The target is a COG4315 family predicted lipoprotein from Cytophagales, and the sequence used may be a single domain of it. Its site, approached here by an antibody Fv, is made of loops and short helical stretches. All structures and effects described are computed, and none is measured by experiment.

Target sequence: MGKTLYGFKNDKFNKNNYTNQNAAHDAVWPIYETDQIVVPSTLDKNNFGSITLFGKKQLTYKGWPLYYFDQDGNTRGANKGISFPRAGVWPVVNKDIAAAPQ

Starting design: VH: EVKLVESGGGLVKPGGSLKLSCAASGFTVDNYETSWVRQTADKRLEWVASILMANMEYYSGSVKGRFTISRDIARNILYLQMSSLRSEDTAMYYCARSSFKGVYLIYWGQGTLVTVSA VL: DVVVTQTPLSLPVSLGDQASISCRSSQSVVLSNGNNAFEWYLQKPGQSPKLLIYKVSNRASGVPDRFSGSGSGTDFTLKISRVEAEDLGVYYCFQRGSETDTFGGGTKLEIK

Backbone model:
Amino acid sequence: MGKTLYGFKNDKFNKNNYTNQNAAHDAVWPIYETDQIVVPSTLDKNNFGSITLFGKKQLTYKGWPLYYFDQDGNTRGANKGISFPRAGVWPVVNKDIAAAPQ
Amino acid sequence: EVKLVESGGGLVKPGGSLKLSCAASGFTVDNYETSWVRQTADKRLEWVASILMANMEYYSGSVKGRFTISRDIARNILYLQMSSLRSEDTAMYYCARSSFKGVYLIYWGQGTLVTVSA
Amino acid sequence: DVVVTQTPLSLPVSLGDQASISCRSSQSVVLSNGNNAFEWYLQKPGQSPKLLIYKVSNRASGVPDRFSGSGSGTDFTLKISRVEAEDLGVYYCFQRGSETDTFGGGTKLEIK
């Protein structure tokens, strides 16, 4: 898979503060569901976890709930979410990201 | 059809308070960045505040600590609570909505006038 | 704070002339992926501002191709290749920052 993964600035360790079950809202930043087979190869395999969210399991990395950005589409390496809606709201998750705050 | 209608402007004394409303239709306010922008009599524009999806709030330095942006999702209304008003806050206040694709102010209301005068 | 300096403040033209408006920001807001949060707005008399250009050079829907935007880093330009009467008004550049946004001071495009 080569799609960019994001965290949300207002999330906490293993807590999703974005997703609210409004379909149009949630579709902008879809969760990375753990039922997806491919695990990002650029991340440390020992730092994954999961949370349960409205009957689905969302993958986490160092406690950050993981998301895609809808406008990236399926394009490998697209990272349009680093500036949408503003820089710093949706940081890219990389191997060395600091753990999500408690 | 996207529509934004501001209300609540008026004459207020320095140090006073006023709450502006922006009734939105054609979209839900929790799905878009929405903003207040003001225009002074000399035609200068100043961004005032924005509220992002998931309720992150940003303020210009000129209003931070005095103004609060908020929204009522159930009623689909954006608010600006203004406190400690000064004469330099006198302006036409517009609400505006971003584009879903571009993070820019594509829809604007017609504005509501706030006059701060002794 | 990011400061955006817009020049000129007043731009008198004859119809059919080319017009050029410049903005310079005190800090670059281009992110590593090349996204630029820089926009141009036009306010015609008696109207609310309207988006002309987004992401430096993209025309908004319905904007004629005589309008073009360019620039990078801290320097940005709006050009009108042939000014028409409907283009008269005040032009503003606008820079989206990480926590604050900034308008330029405005340029009044008017007939000589």
């Amino acid at each position: 898979m080569g799609k960019t993964l994001y965290g949300f600035k207002n999330d906490k360790f293993n807590k999703n503060n974005y997703t609210n079950q409004n379909a149009a809202h949630d579709a902008v930043w879809p969760i990375y569901e753990t039922d997806q087979i491919v695990v990002p190869s650029t991340l440390d395999k020992n730092n994954f976890g999961s949370i349960t969210l409205f009957g689905k399991k969302q993958l986490t990395y160092k406690g950050w709930p993981l998301y895609y950005f809808d406008q990236d589409g399926n394009t490998r390496g697209a990272n349009k979410g680093i500036s949408f809606p503003r820089a710093g709201v949706w940081p890219v998750v990389n191997k060395d990201i600091a753990a999500a705050p408690q | 059809e996207v529509k934004l209608v501001e209300s609540g402007g008026g004459l207020v004394k320095p140090g006073g308070s006023l709450k502006l409303s922006c009734a939105a239709s054609g979209f839900t306010v929790d799905n878009y960045e929405t903003s207040w922008v003001r225009q002074t009599a000399d035609k200068r524009l100043e961004w005032v505040a924005s509220i992002l999806m998931a309720n992150m709030e940003y303020y210009s330095g000129s209003v931070k600590g005095r103004f609060t942006i908020s929204r009522d999702i159930a009623r689909n209304i954006l608010y600006l609570q203004m406190s400690s008003l000064r004469s330099e806050d006198t302006a036409m206040y517009y609400c505006a909505r971003s584009s879903f694709k571009g993070v820019y102010l594509i829809y604007w209301g017609q504005g509501t006038l706030v006059t701060v005068s002794a | 704070d990011v400061v955006v300096t817009q020049t000129p403040l007043s731009l008198p033209v004859s119809l059919g002339d080319q017009a050029s408006i410049s903005c310079r920001s005190s800090q670059s807001v281009v992110l590593s992926n090349g996204n630029n949060a820089f926009e141009w707005y036009l306010q015609k008399p008696g109207q609310s501002p309207k988006l002309l250009i987004y992401k430096v050079s993209n025309r908004a829907s319905g904007v004629p191709d005589r309008f073009s935007g360019s620039g990078s880093g801290t320097d940005f330009t709006l050009k009108i290749s042939r000014v028409e009467a409907e283009d008269l008004g005040v032009y503003y550049c606008f820079q989206r920052g990480s926590e604050t946004d900034t308008f330029g001071g405005g340029t009044k495009l008017e007939i000589k």

Numbering runs sequentially along each chain and follows no antibody scheme. Binder residues are marked heavy-chain or light-chain, and unmarked residues belong to the target.

In the starting model, heavy-chain CDR-H2 lies against Phe8, Lys9, Asn10, Phe84, Pro85 and Val89. Arg86 forms salt bridges with heavy-chain Glu33 and light-chain Asp101, while CDR-L1 covers Ile82 and Ser83. This design is the first lead.

## Round 1: CDR-L1 and CDR-L3

For predicted binding to the target, light-chain L31E/D101Y is harmful. Light-chain Leu31 rests against Ser83 and light-chain Asp101 pairs with Arg86, but the variant cannot be placed reliably. Putting a charge at a packing position and removing a salt bridge are both plausible costs, and this round cannot separate them.

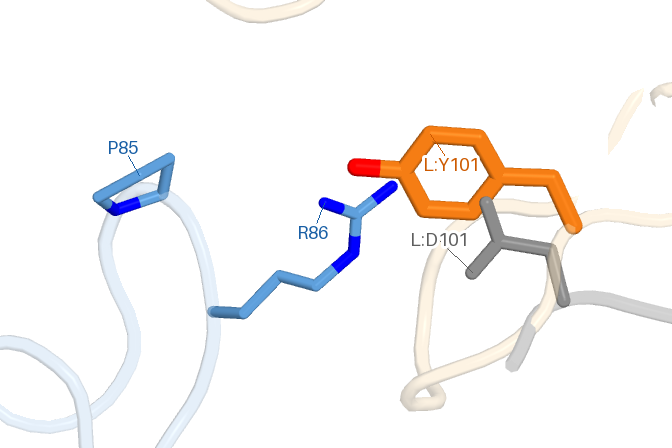
Light-chain D101Y near Pro85 and Arg86, with the old side chain in gray, the new one in orange and target residues in blue. These views use one predicted model apiece and draw its polar contacts as dashes; the text goes by what most predictions agree on, which may be fewer bonds.

## Round 2: light-chain position 98

Here is the call for light-chain S98R: predicted binding is down. The serine only grazes Arg86 and Ala87, and with arginine the model finds no dependable docking arrangement. So little contact is at stake that the old interactions do not explain the result.

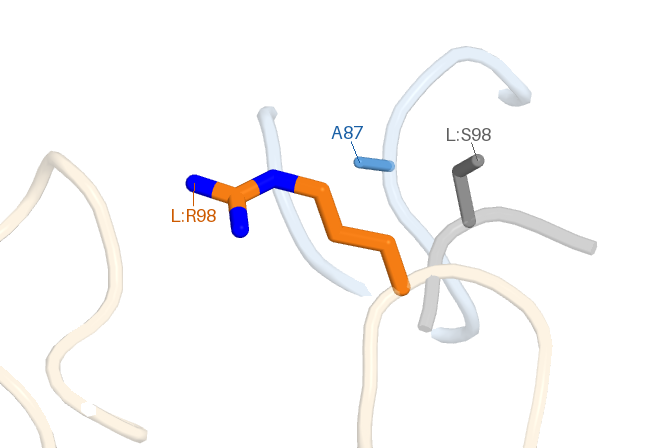
Light-chain S98R beside Ala87.

## Round 3: heavy-chain position 100

What heavy-chain F100I does to predicted binding is strengthen it greatly. The phenylalanine in CDR-H3 offers a backbone hydrogen bond to Gln71, whereas the isoleucine nestles against helical Ala24, His25 and Val28. A compact, branched side chain probably fits this patch better than a large ring.

The effects reach further. Heavy-chain Asn31 gains a hydrogen bond to Asn20 and contact with Asn22, and the backbone of heavy-chain Ala54 bonds to Asn10. Meanwhile Arg86 loses its interactions with heavy-chain Glu33, Ser50 and Leu52. The variant becomes the current lead.

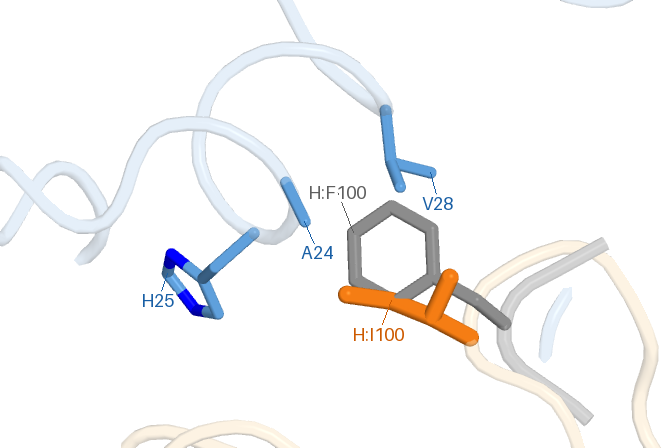
Heavy-chain F100I with Ala24, His25 and Val28, the old binder laid onto the new pose.

## Round 4: the heavy-chain CDRs

The computed binding call for heavy-chain N31Y/A54P/G102P is a large loss. In the current lead, heavy-chain Asn31 bonds to Asn20 and meets Asn22 and His25, heavy-chain Ala54 touches Phe8 and bonds to Asn10, and heavy-chain Gly102 brushes Phe84. The variant has no trustworthy bound position. Proline restricts the backbone and cannot donate a backbone hydrogen bond, and tyrosine may crowd the asparagine's niche, so any of these could contribute.

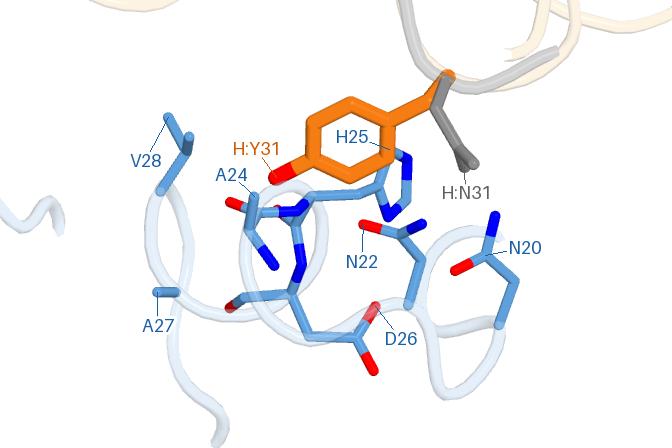
Heavy-chain N31Y near Asn20, Asn22 and His25, the variant laid onto the earlier design's pose.

## Round 5: CDR-H2

The modeled complex suggests that heavy-chain L52Y/M53F/M56L, versus the current lead, tightens binding. Heavy-chain Leu52 touches only Pro85, while the tyrosine also reaches Phe8 and Val89 and hydrogen-bonds to Trp90. Heavy-chain Phe53 keeps the methionine's contact with Tyr18 and trades Phe8 for His25. Heavy-chain Leu56 still covers Phe8, Lys9 and Asn10 but gives up Val89.

Rings seem well suited to this aromatic, largely nonpolar surface, though the credit belongs to the set. All three mutations are carried forward.

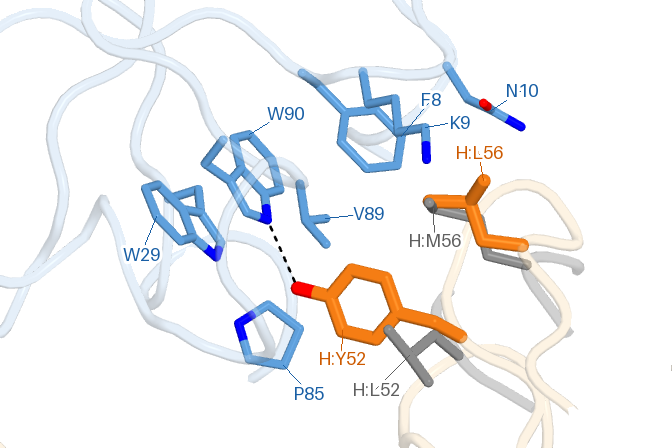
Heavy-chain L52Y/M56L among Phe8, Lys9, Asn10, Pro85, Val89 and Trp90.

## Round 6: CDR-H2 and CDR-L3

For modeled binding, heavy-chain Y52I/F53M with light-chain R96K is detrimental. The isoleucine keeps Pro85 and Val89 but loses Phe8 and the bond to Trp90. The methionine holds Tyr18 and exchanges His25 for Phe8 and Pro85. The lysine stays beside the like-charged Arg86 without the arginine's hydrogen bond to the Pro85 backbone. Heavy-chain Ser50 regains its bond to Arg86, which apparently does not make up for these losses.

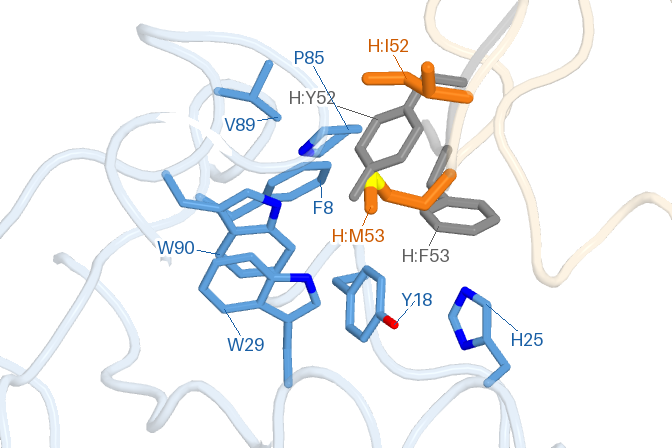
Heavy-chain Y52I/F53M with Phe8, Tyr18, His25, Pro85, Val89 and Trp90.

## Round 7: light-chain positions 33 and 98

Here is the call for light-chain N33G/S98K: expected binding is up. Light-chain Asn33 bonds to the Asn79 backbone and leans on Lys80, both of which the glycine merely skims. At light-chain position 98, the serine's faint contact becomes real packing between lysine and Ala87.

The lysine's methylene groups may supply useful nonpolar surface, and glycine may relax CDR-L1, but neither is isolated. Arginine at this position fares badly in round 2, on an earlier lead, so positive charge alone is an unlikely explanation. The pair joins the current lead.

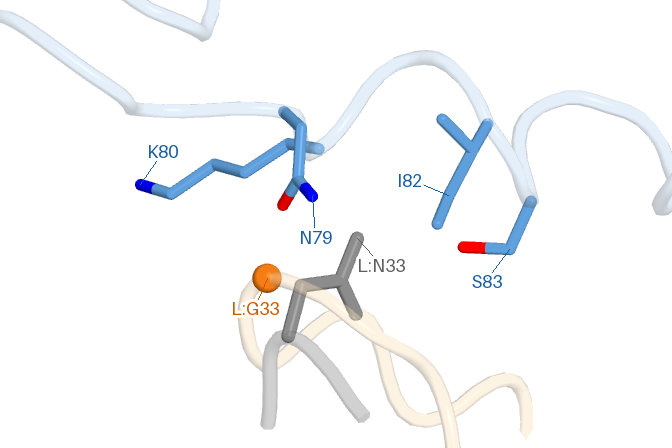
Light-chain N33G beside Asn79, Lys80, Ile82 and Ser83.

## Round 8: the interface rim

What heavy-chain D30Y with light-chain K55M/E99D does to computed binding is weaken it sharply. Heavy-chain position 30 moves from glancing contact with Asn20 and His25 to equally light contact with Asn17 and Asn20. Light-chain position 55 loses its faint touch on Gln71, and light-chain position 99 remains at the fringe of Arg86. These small contact changes do not account for so large a drop.

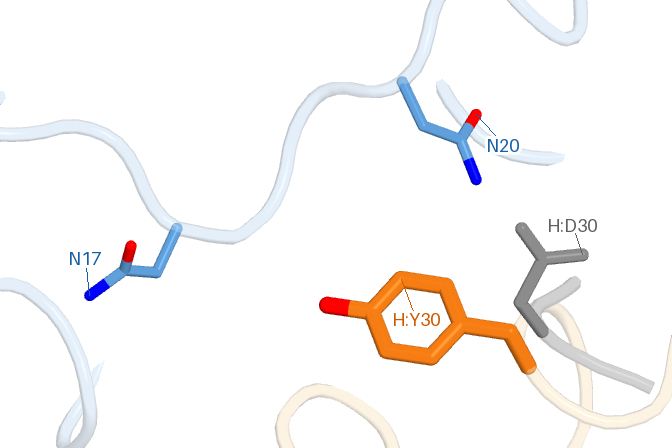
Heavy-chain D30Y near Asn17 and Asn20.

## Round 9: CDR-H3 and CDR-L3

The predicted binding call for heavy-chain K101R with light-chain R96K is a loss. Heavy-chain Arg101 keeps the backbone bond to Gln71 and adds a salt bridge to Asp70, and heavy-chain Glu33 pairs with Arg86 again. Light-chain Lys96, however, loses the bond to the Pro85 backbone, as in round 6. The arginine's guanidinium group may be what makes sitting next to another positive charge worthwhile.

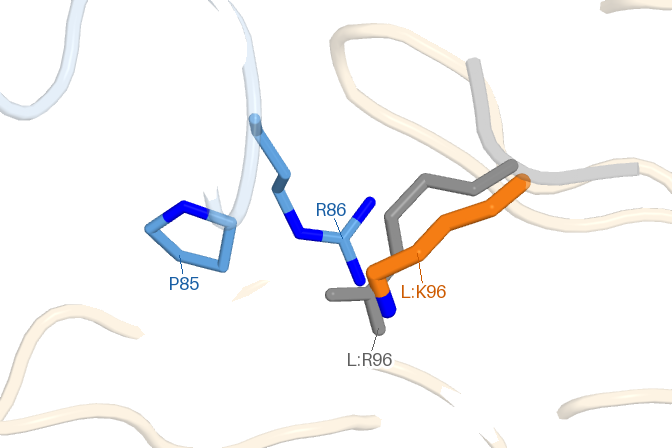
Light-chain R96K next to Pro85 and Arg86.

## Round 10: CDR-H3, CDR-L1 and CDR-L3

The modeled complex suggests that heavy-chain K101R with light-chain N35L/E99D leaves binding about the same. The salt bridge to Asp70 forms again. Light-chain Leu35 skims Ser83 and Phe84, as the asparagine does, but no longer Lys80, and light-chain Asp99 hardly meets Arg86.

Unless effects cancel, the new salt bridge is worth little. The result also points toward light-chain R96K as the cost in round 9, and away from light-chain E99D in round 8. The current lead stays.

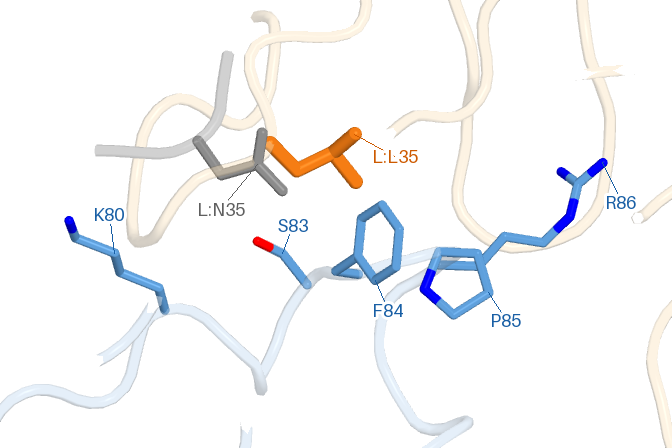
Light-chain N35L near Lys80, Ser83 and Phe84.

## Round 11: heavy-chain 52 and 56, light-chain 97

For expected binding, heavy-chain Y52L/L56G with light-chain G97R is very harmful. Heavy-chain Leu52 lacks the tyrosine's hold on Phe8 and Trp90, and heavy-chain Gly56 keeps just a trace of contact with Asn10, so both withdraw from Phe8. Light-chain Arg97 loses the glycine's backbone bond to Arg86 and finds no stable partner. Heavy-chain Asn31 gains a bond to His25, and heavy-chain Glu33 and Ser50 re-engage Arg86, without compensating.

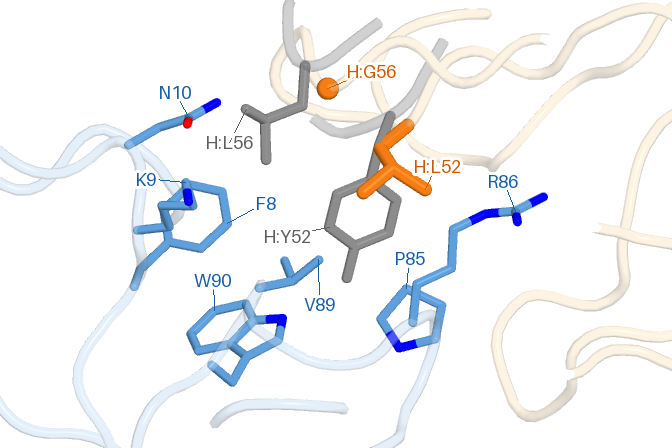
Heavy-chain Y52L/L56G with Phe8, Lys9, Asn10, Pro85, Val89 and Trp90.

## Round 12: heavy-chain 52 and 58, light-chain 98

Here is the call for heavy-chain Y52L/Y58F with light-chain K98F: modeled binding is far down. The leucine again gives up Phe8 and Trp90, while heavy-chain Phe58 preserves the tyrosine's contact with Arg86. Light-chain Phe98 leaves Ala87 and only brushes Arg86, and light-chain Gly97 loses its backbone bond.

Heavy-chain Phe53 picks up Phe8, and heavy-chain Glu33 and Ser50 return to Arg86. Still, every variant that replaces heavy-chain Tyr52 falls behind, which suggests that it matters, although it never changes alone.

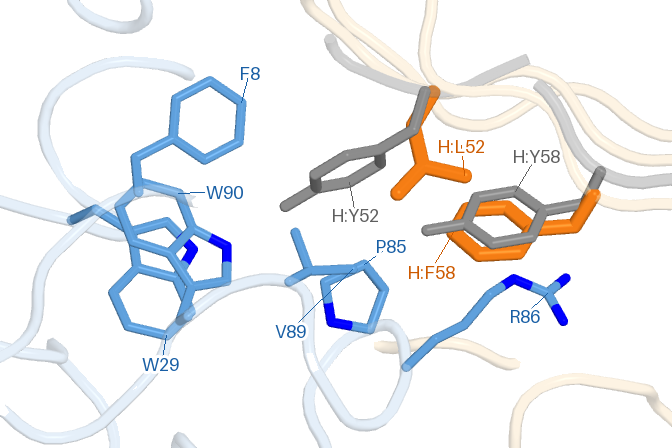
Heavy-chain Y52L/Y58F with Phe8, Pro85, Arg86, Val89 and Trp90.

## Round 13: heavy-chain positions 30 and 54

What heavy-chain D30E/A54Q does to predicted binding is weaken it. The glutamine retains the alanine's contacts with Phe8 and Asn10, then adds packing and a hydrogen bond at Asn17. The glutamate still grazes Asn20 but no longer His25. The contacts do not explain the decline, though longer polar side chains can cost more to desolvate and order than they repay.

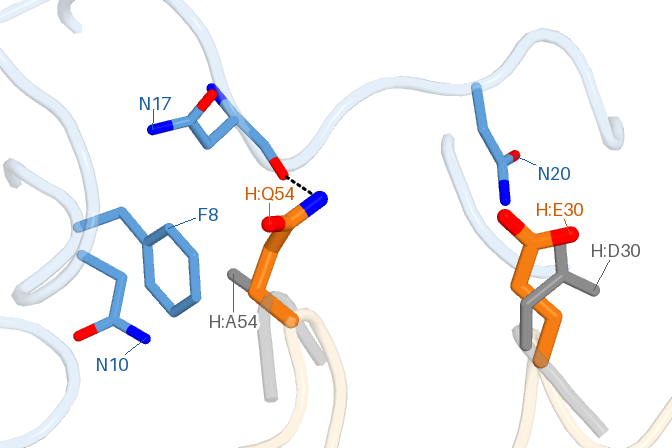
Heavy-chain D30E/A54Q near Phe8, Asn10, Asn17 and Asn20.

## Round 14: position 101 of each chain

The computed binding call for heavy-chain K101H with light-chain D101Y is a loss. The histidine maintains the backbone bond to Gln71. The tyrosine replaces the aspartate's salt bridge to Arg86 with a hydrogen bond and packing, and the surroundings rearrange. Light-chain Arg96 and Gly97 let go of Arg86, heavy-chain Glu33 and the light-chain Glu99 backbone engage it, and light-chain Asn35 bonds to Ser83. Together with round 1, this suggests that aspartate is the better partner for Arg86.

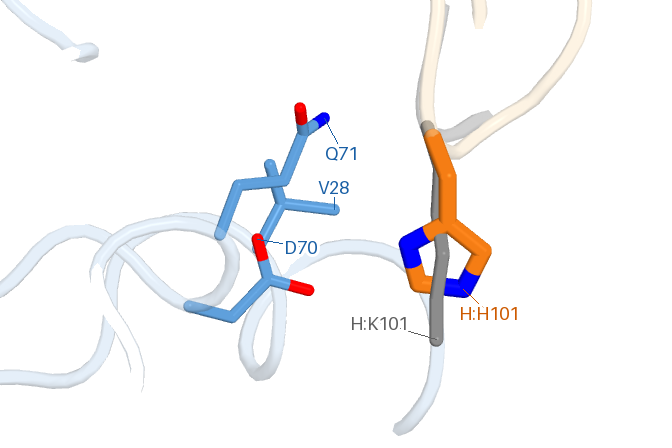
Heavy-chain K101H near Val28, Asp70 and Gln71.

## Round 15: CDR-H3 and light-chain position 98

The modeled complex suggests that heavy-chain I100R/K101R with light-chain K98S greatly loosens binding. The pose shifts, and the mutated positions lose their grip on Ala24, His25, Gln71 and Ala87. Light-chain Leu31 also leaves Ser83. Heavy-chain Arg101 is tolerated in round 10 and light-chain Ser98 is present in earlier leads, so the likeliest cause is a long, charged side chain replacing the snug heavy-chain Ile100.

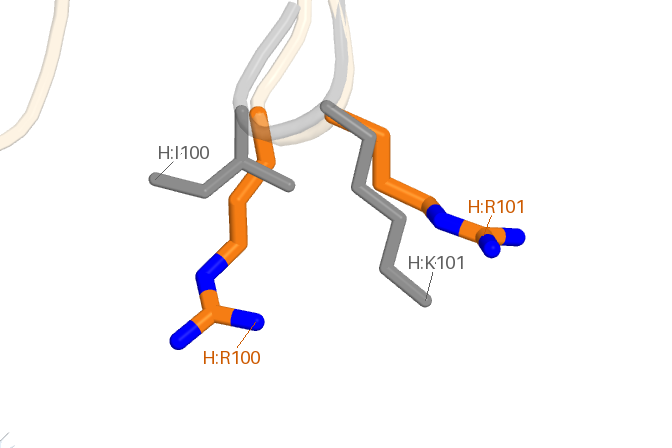
Heavy-chain I100R/K101R, the old binder laid onto the new pose, with no target residue close enough to draw.

## The resulting design

The best design comes from round 7 and carries heavy-chain L52Y/M53F/M56L/F100I and light-chain N33G/S98K. Its interface is modeled with confidence, and its predicted binding is far better than that of the start.

Final design: VH: EVKLVESGGGLVKPGGSLKLSCAASGFTVDNYETSWVRQTADKRLEWVASIYFANLEYYSGSVKGRFTISRDIARNILYLQMSSLRSEDTAMYYCARSSIKGVYLIYWGQGTLVTVSA VL: DVVVTQTPLSLPVSLGDQASISCRSSQSVVLSGGNNAFEWYLQKPGQSPKLLIYKVSNRASGVPDRFSGSGSGTDFTLKISRVEAEDLGVYYCFQRGKETDTFGGGTKLEIK

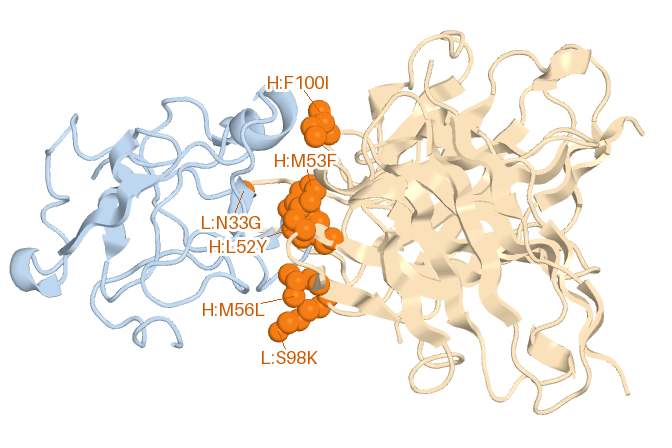
The whole final complex, with the target in pale blue, the binder in pale orange and side chains that differ from the start as orange spheres.

## What the target wants

The predictions favor a compact, branched hydrophobe at heavy-chain position 100, against Ala24 and His25, the only gain traced to a single mutation. In CDR-H2 they favor heavy-chain Tyr52 spanning Phe8, Pro85, Val89 and Trp90, heavy-chain Phe53 against Tyr18 and His25, and heavy-chain Leu56 over Phe8 to Asn10. Small heavy-chain Asn31 and Ala54 supply hydrogen bonds to Asn20 and Asn10.

Around Pro85 to Ala87, the favored arrangement is light-chain Asp101 for the salt bridge to Arg86, light-chain Arg96 and Gly97 for hydrogen bonds involving the backbone, and light-chain Lys98, adopted together with light-chain Gly33, against Ala87.

The models disfavor variants with arginine at heavy-chain 100 or light-chain 97 or 98, aliphatic replacements for heavy-chain Tyr52, prolines at heavy-chain 54 and 102, or larger residues at heavy-chain 30, though most of this evidence comes from combined mutations. Extra polar contacts are a poor guide here, since neither reaching Asp70 or Asn17 nor restoring the heavy-chain Glu33 bridge to Arg86 comes with better predicted binding.